# Side-chain replacements in a nanobody against a Bacteroidales thioesterase

This site on a Bacteroidales thioesterase mixes nonpolar side chains with charges of both signs, spread over loops, strands and a helix. A binder has to cover the nonpolar surface without stranding those charges. All structures and outcomes were computed, not measured, with each effect judged by comparing predicted complexes.

Target sequence: MKKIKNPWLHEPGYNCICCGPENPVGLHLEFWEDGEDVLTKWTPTQNYQGWIDTLHGGIQSMLLDEVAGWVVTRKLQTTGVTSSMEVKYLKPVSTRDKELVIRARLTRQMRNVAFIEGEIYNSNGEVCTKATLVYFCASKQKAEEMGFRGCELEEGAK

Starting nanobody: QVQLQESGGGLVQSGGSLRLSCAASRNDLSSYVDGWYRQAPGNQRELVASITSDGKEKYVDSVKGRFTISRDIAENTVYLQMNSLNPEDTAVYYCKGRGFDGLFGVFYWGKGTQVTVSS

Folding the sequences together gives this model.
């Protein structure tokens, strides 16, 4: 498992709610590559509940969308935008959980369209939430115009 | 498509002042100008100052206290007031903006304006 470098870290104005390290209300996510999977880990707090002690479904969707976007960035070496997302909520996710694992992977690619699936696992290893996503991917030239310079792994990361 | 036009460059003696401006050809919520960069011969283009959509300013250390970025939201125009100029500030100054090309957020660059500071 190798840590993925954030290519946007020093871009002025970058303040992503998921992965921006300086966003005061952000999740401050970091990402790893594990074979075909891209994953993040996150410990929720009570600030993100929907129902009492229950992680808001919108936050779950946001986590899955973010990891899927990183699949495009890392695996396809470009940027993209979410076209559509279908989320299935199978089990409640507790805001008192010690650590969630969110995983996603590319399942199919057709020219500029990426199909991605992902899951949220609780600390017991149970799948709580699943998503299927469709991304429109930028061409290499367009990604450069968006400021993208590539997405690398950190040396020696595990 | 957004086009950016810099103005205000030129030749100035050390200790002098210049005011750069950058106007965008389009003024809507999907586009705005947010920063100044400079490039001296033989160097890479580097950030000088930026201003976020909510007005937060950032400066490279070498210009802090001497340069001020500001924005006129109504005119979608960004300014760089440069005071106490020294020869090390000599460079081509570029403004940078943001906009959309279809669904993708893209950066736009001006053509640059030369600033030359004589000793």
């Amino acid at each position: 498992m190798k840590k993925i470098k954030n290519p946007w870290l020093h871009e002025p104005g970058y303040n992503c709610i998921c992965c921006g390290p300086e966003n005061p209300v952000g999740l401050h996510l970091e990402f790893w590559e594990d074979g075909e999977d891209v994953l993040t880990k996150w410990t929720p707090t009570q600030n993100y509940q929907g129902w009492i002690d229950t992680l808001h479904g919108g936050i779950q969707s946001m986590l899955l969308d973010e990891v899927a976007g990183w699949v495009v960035t890392r695996k396809l070496q470009t940027t993209g935008v979410t076209s559509s997302m279908e989320v299935k909520y199978l089990k409640p996710v507790s805001t008192r959980d010690k650590e969630l694992v969110i995983r996603a992977r590319l399942t199919r690619q057709m020219r500029n369209v990426a199909f991605i699936e992902g899951e949220i696992y609780n600390s017991n290893g149970e799948v709580c939430t699943k998503a299927t996503l469709v991304y429109f991917c930028a061409s290499k030239q367009k990604a450069e115009e968006m400021g993208f310079r590539g997405c690398e792994l950190e040396e020696g990361a595990k | 498509q957004v086009q950016l036009q810099e103005s205000g460059g030129g030749l100035v003696q050390s200790g002098g002042s210049l005011r750069l401006s950058c106007a965008a050809s389009r003024n809507d919520l999907s586009s705005y100008v947010d920063g100044w960069y400079r490039q001296a011969p033989g160097n890479q283009r580097e950030l000088v100052a930026s201003i976020t959509s909510d007005g937060k300013e950032k400066y490279v250390d070498s210009v802090k206290g001497r340069f001020t970025i500001s924005r006129d939201i109504a005119e979608n125009t960004v300014y760089l007031q440069m005071n106490s100029l020294n020869p090390e500030d000599t460079a081509v100054y570029y403004c940078k903006g943001r906009g959309f090309d279809g669904l993708f957020g893209v950066f736009y660059w001006g053509k640059g304006t030369q600033v030359t500071v004589s000793s």

Numbering is sequential along each chain rather than by an antibody scheme. All replacements were in the nanobody. Its framework Leu47 and CDR2 Ser50 lay against target Pro12, while CDR3 reached from target Glu11 to a nonpolar patch around Val81 and Met146. The starting design was the first lead.

## T52L and F104W

Thr52 in CDR2 grazed target Gly13, and Phe104 in CDR3 lay against target Val81, Phe136, Cys137, Ala138, Lys142 and Met146. The variant ranked better and became the current lead. Leu52 covered target Pro12 and Gly13, while Trp104 added target Gly80. Either larger side chain may have helped by burying more surface.

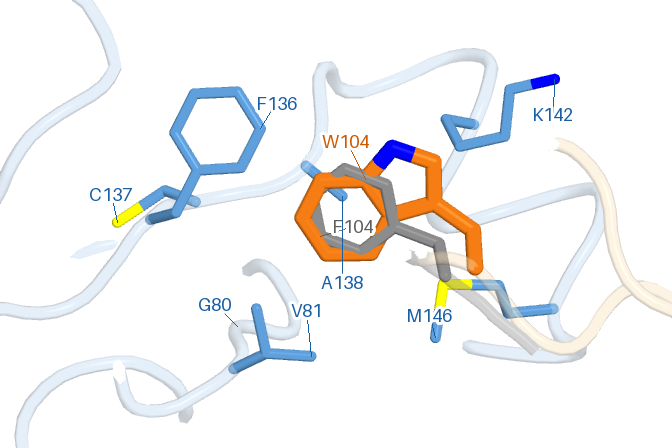
F104W beside target Gly80, Val81 and Met146, with the old side chain gray, the new one orange and target residues blue. Each close-up shows one of several predicted models, with close polar atoms joined by dashes; the discussion ignores those that don't recur across predictions.

## R98M, W104Y and F107L

In CDR3, Arg98 formed a salt bridge with target Glu11 and a hydrogen bond to the Pro12 backbone. Trp104 occupied the nonpolar patch, and Phe107 contacted target Glu11, Met146 and Gly147. The calculation strongly disfavored this step. No reliable binding geometry emerged, so the cost of the lost charge could not be separated from that of the smaller side chains.

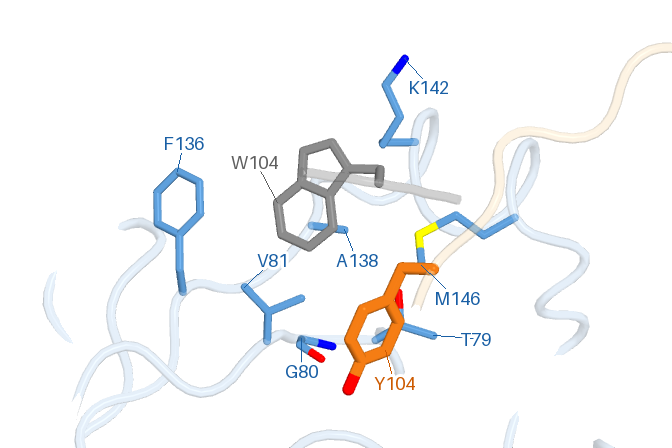
W104Y, laid onto the earlier design's pose, near target Val81, Phe136 and Met146.

## L29S and G105L

Leu29 in CDR1 had no stable target contact, and Gly105 in CDR3 only brushed target Met146. This variant was expected to be a stronger binder and took over as the current lead. Contacts at both positions were unchanged and did not explain the gain, although replacing a flexible glycine might have steadied CDR3.

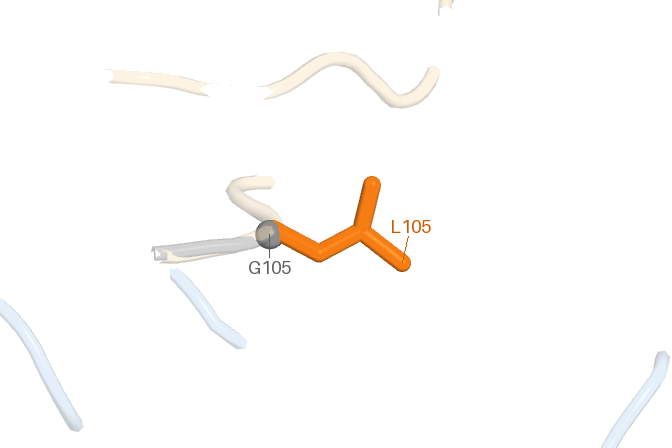
G105L, with no target residue close enough to draw.

## S50T and D101E

Ser50 rested on target Pro12. Asp101 in CDR3 paired with target Lys142 while lying near the like-charged Glu145. The variant ranked about the same, and the current lead stayed. Both conservative replacements preserved these interactions, suggesting room for slightly larger groups of similar chemistry.

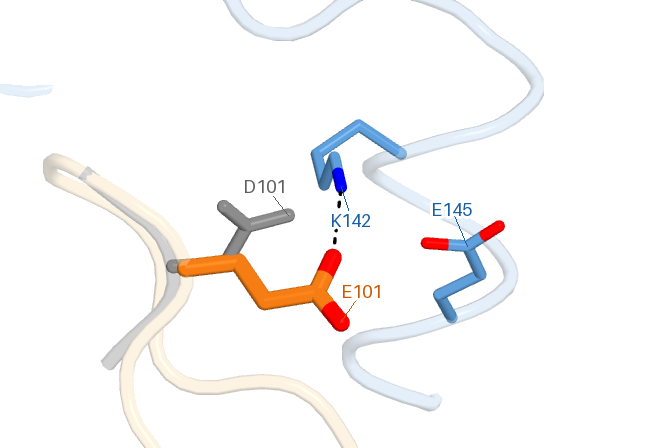
D101E with target Lys142 and Glu145.

## R98Y and W104F

Arg98 engaged target Glu11 and Pro12, and Trp104 sat on the patch. The pair ranked worse. Tyr98 made no lasting contact, Phe104 lost target Cys137, and Leu52 left Gly13, although nanobody Lys58 gained packing and a backbone hydrogen bond with Pro12. The missing salt bridge or the smaller ring could have been responsible.

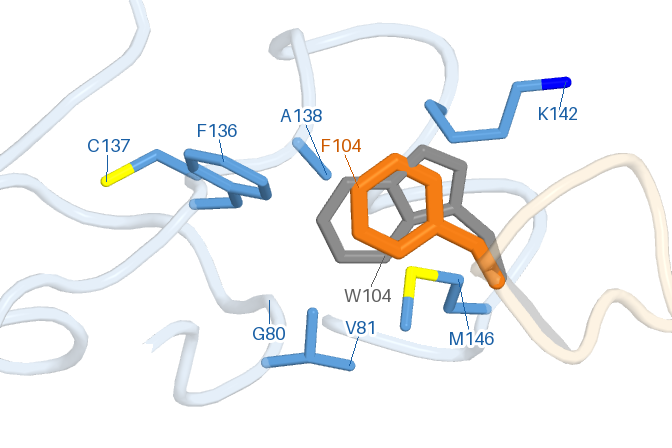
W104F among target Val81, Cys137 and Met146.

## L103S and W104F

Leu103 in CDR3 now only skimmed target Val81 and Phe136, next to Trp104 on the patch. A weaker binder was expected from this step. Ser103 remained peripheral, and Phe104 exchanged Val81 for Phe136. Both replacements removed nonpolar bulk, which plausibly left the patch less well covered.

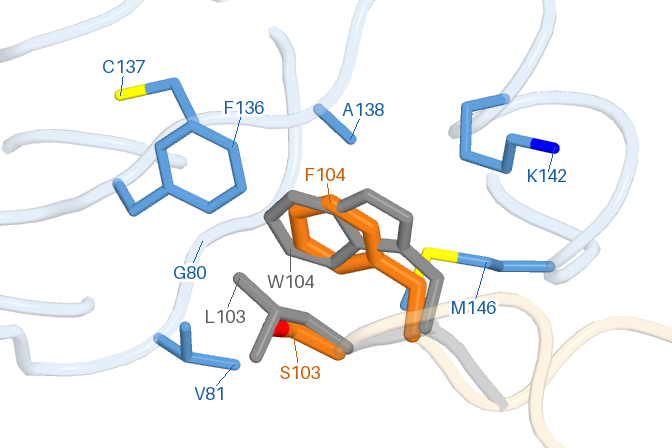
W104F and L103S near target Val81, Phe136 and Met146.

## E57I and L105N

Glu57 in CDR2 had no persistent target contact, and Leu105 grazed target Met146. The calculation disfavored the variant. Neither position gained contacts, but Arg98 moved its hydrogen bond from the target Pro12 backbone to that of Met146, and Phe107 shifted from Glu11 toward Glu145. The penalty may have arisen indirectly, through a repositioned CDR3.

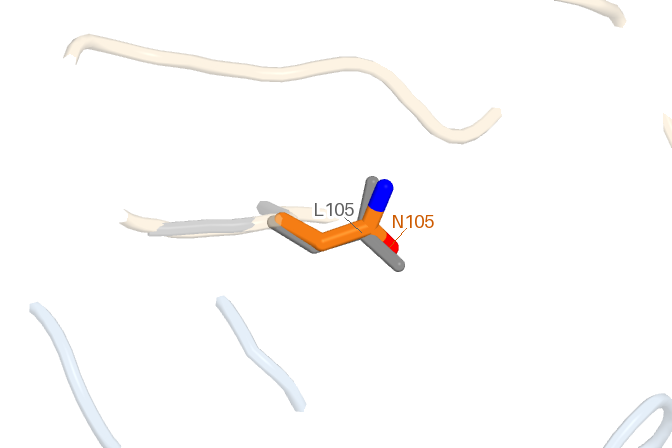
L105N, with no target residue within drawing range.

## S29L and L52G

Ser29 made no steady contact, whereas Leu52 covered target Pro12 and Gly13. The result ranked worse than the current lead. Leu29 also stayed off the target, and Gly52 had no side chain to reach it. Lost packing was the simplest explanation, though position 29 could have contributed.

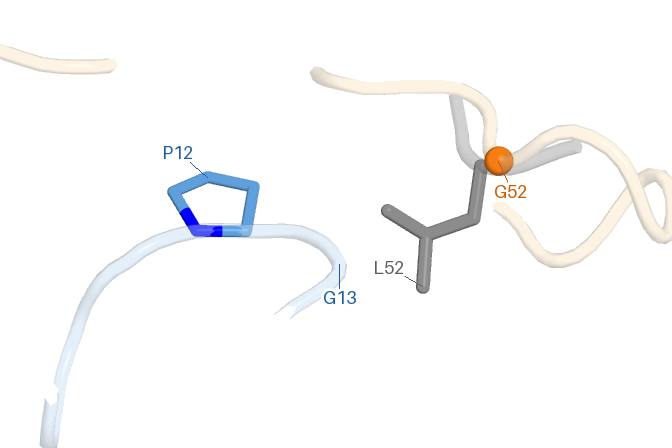
L52G beside target Pro12 and Gly13.

## R98V and F107W

Arg98 and Phe107 both met target Glu11, and Phe107 also contacted Met146 and Gly147. This design was expected to be a much weaker binder and could not be placed confidently on the target. Removing a charge while enlarging a nearby ring may have disrupted this end of the interface.

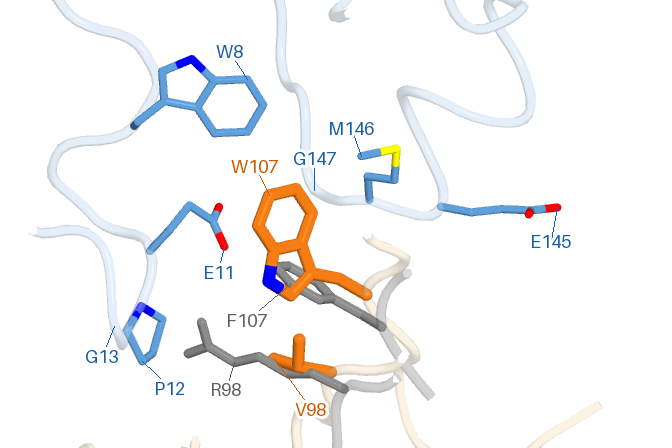
F107W and R98V near target Glu11, Pro12 and Met146.

## L105A and F107V

Leu105 lay at the edge of target Met146. Phe107 combined its side-chain packing with a backbone-to-backbone hydrogen bond to target Glu145. The smaller pair was disfavored by the calculation. Ala105 remained marginal, and Val107 kept only the hydrogen bond, probably being too short to replace the ring. Leu52 also lost Gly13, and Arg98 switched its hydrogen bond from Pro12 to Met146.

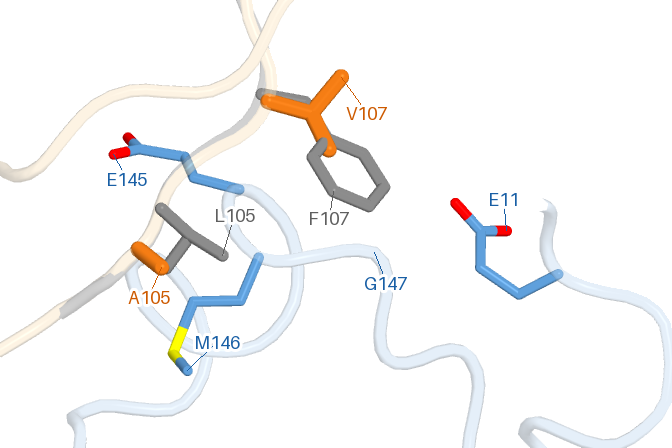
F107V and L105A with target Glu11, Glu145, Met146 and Gly147.

## S31V, K58I and L103I

Ser31 in CDR1 and Lys58 in CDR2 lacked stable target contacts, and Leu103 skimmed target Val81 and Phe136. The calculation favored this combination, which became the current lead. Ile58 settled against target Pro12, while Val31 and Ile103 gained nothing. Added nonpolar contact with the proline ring was a plausible cause, though it was not isolated. The gain came despite Arg98 losing its salt bridge and hydrogen bond.

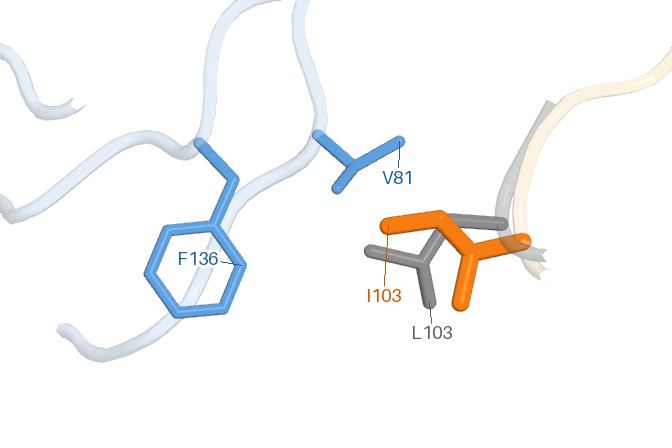
L103I beside target Val81 and Phe136.

## V33P and E57K

Neither Val33 in CDR1 nor Glu57 consistently touched the target. The expected binding strength was essentially unchanged, so the current lead was retained. The new residues also stayed clear. Arg98 recovered both interactions with target Glu11 and Pro12, suggesting that these were not decisive in this background.

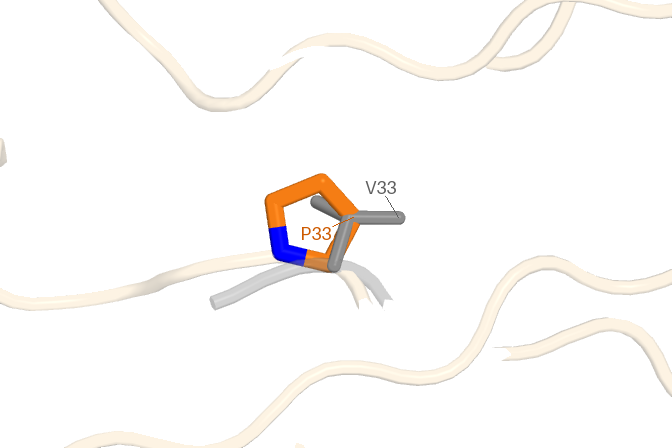
V33P, with no target residue near enough to show.

## S50R and L105F

Ser50 sat against target Pro12, and Leu105 brushed Met146. The variant ranked far worse, with no dependable pose. A long, charged arginine may have crowded a position that had accepted serine and threonine, but Phe105 could also have been responsible.

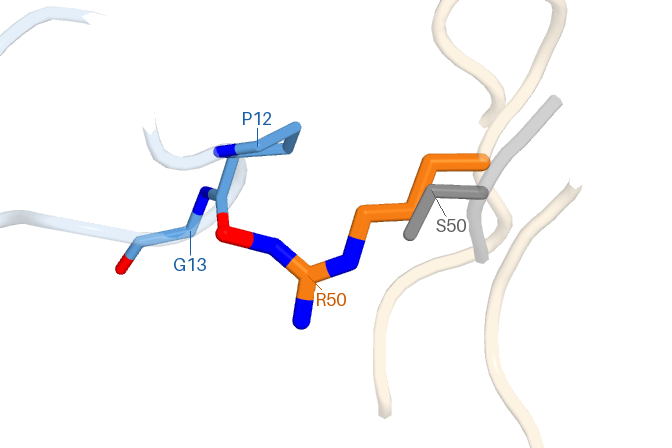
S50R near target Pro12 and Gly13.

## L52F and F107W

Leu52 covered target Pro12 and Gly13, while Phe107 met Glu11, Met146 and Gly147. The calculation strongly disfavored the enlarged pair. Both residues kept the same partners, and Arg98 regained its Pro12 hydrogen bond, so contacts did not account for the drop. The larger rings may have fitted less well.

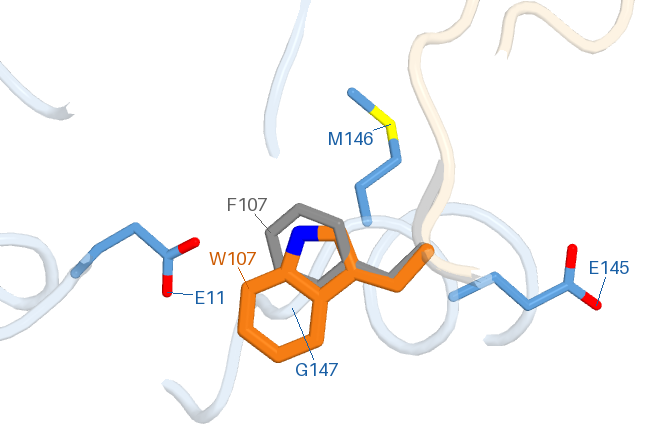
F107W with target Glu11, Glu145, Met146 and Gly147.

## D101W, W104I and V106L

Asp101 paired with target Lys142, Trp104 covered the patch, and Val106 in CDR3 leaned on target Glu145. A much weaker binder was expected, and the model found no convincing pose. Losing both the salt bridge and the broad ring was a likely cause, although the three effects were inseparable.

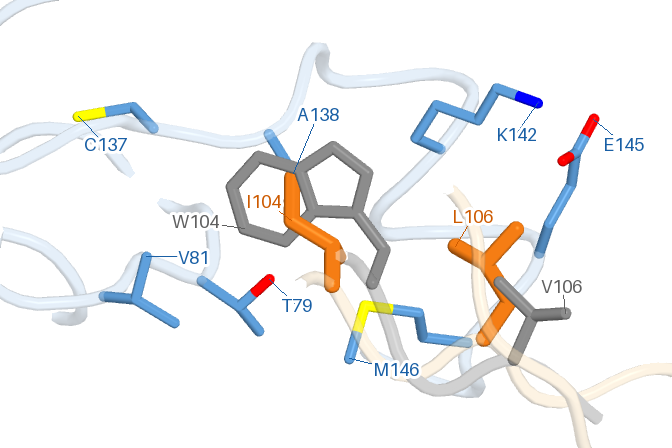
W104I and V106L near target Val81, Lys142, Glu145 and Met146.

## L52S and L105I

Leu52 lay on target Pro12 and Gly13, and Leu105 bordered Met146. This step ranked far worse. Ser52 lost contact, Ile105 stayed marginal, and Arg98 recovered its Pro12 hydrogen bond. As with glycine, a short residue at 52 left the loop uncovered, although isoleucine's branching at 105 might also have strained CDR3.

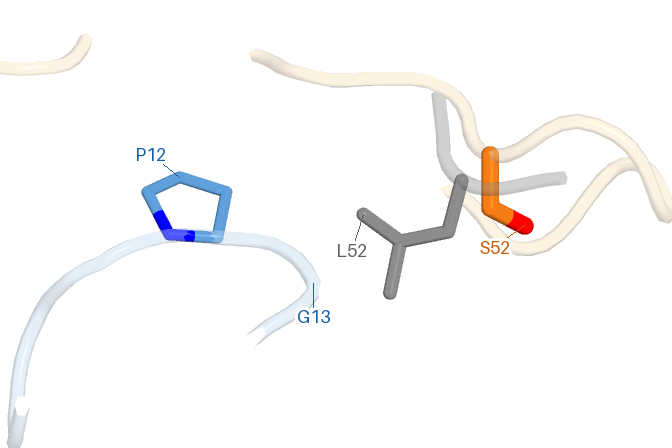
L52S beside target Pro12 and Gly13.

## I58L and D101I

Ile58 contacted target Pro12, and Asp101 formed the salt bridge to Lys142. The variant was expected to bind far more weakly. Leu58 preserved the proline contact, but Ile101 only grazed Lys142. This pointed to the lost charge pair, which seemed to outweigh any relief of repulsion from target Glu145.

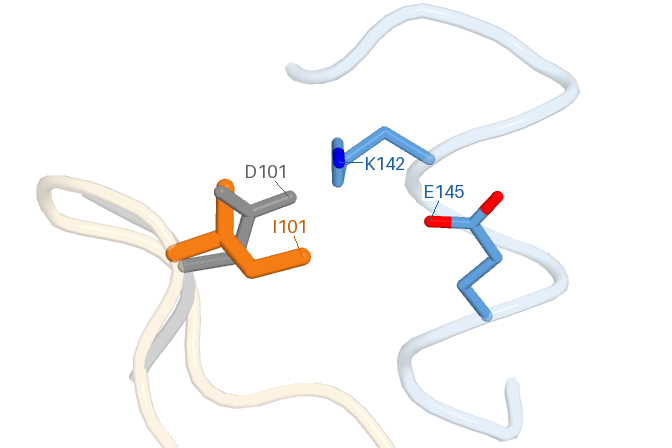
D101I with target Lys142 and Glu145.

## I58P and F107Y

Ile58 rested on target Pro12, and Phe107 spanned Glu11, Met146 and Gly147. The pair ranked worse. Tyr107 kept its contacts and added a hydrogen bond to Glu11, but Pro58 and Ser50 both lost Pro12. Reduced packing there may have outweighed the new bond.

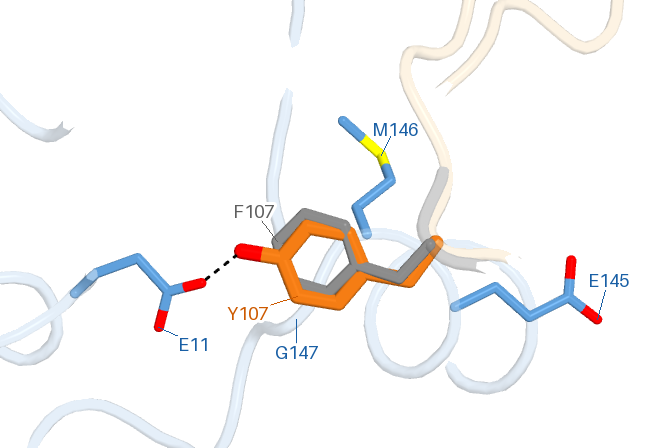
F107Y with target Glu11, Glu145, Met146 and Gly147.

## The resulting design

The best design overall was the lead established by S31V, K58I and L103I, which also carried T52L, F104W, L29S and G105L. It ranked far better than the start, and its predicted interface was moderately confident.

Final nanobody: QVQLQESGGGLVQSGGSLRLSCAASRNDSSVYVDGWYRQAPGNQRELVASILSDGKEIYVDSVKGRFTISRDIAENTVYLQMNSLNPEDTAVYYCKGRGFDGIWLVFYWGKGTQVTVSS

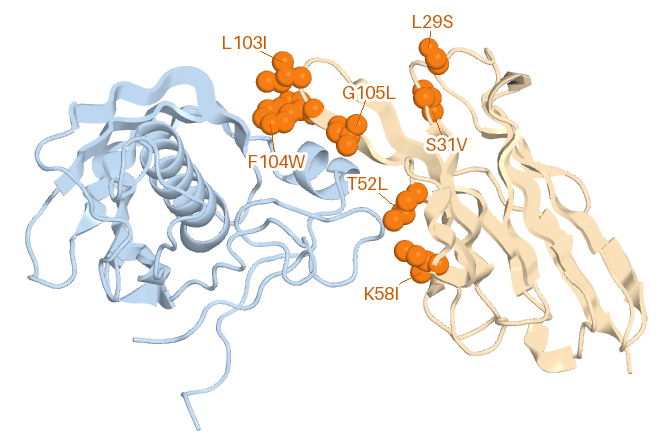
The final complex, with the target pale blue, the nanobody pale orange and side chains differing from the start as orange spheres.

## What the predictions favored at this site

Because replacements were always combined, individual preferences remained inferences. Around target Pro12 and Gly13, the predictions favored aliphatic cover from nanobody Leu47, Leu52 and Ile58, with a small serine or threonine at 50. In CDR3, they favored tryptophan at 104 on the Val81 and Met146 patch, and phenylalanine at 107 between target Glu11 and Met146. Nanobody Val106 and the backbone of 107 engaged target Glu145. Leucine was carried at 105, although it made little contact.

The favored charges were an acid at 101 for target Lys142 and the untested Lys96 for target Glu11. Arg98 made only intermittent contacts, yet every variant replacing it ranked worse.

The predictions argued against shrinking 52 or 104, making 101 nonpolar, or placing tryptophan or a smaller aliphatic residue at 107. Variants with arginine at 50, phenylalanine at 52 or proline at 58 were also disfavored.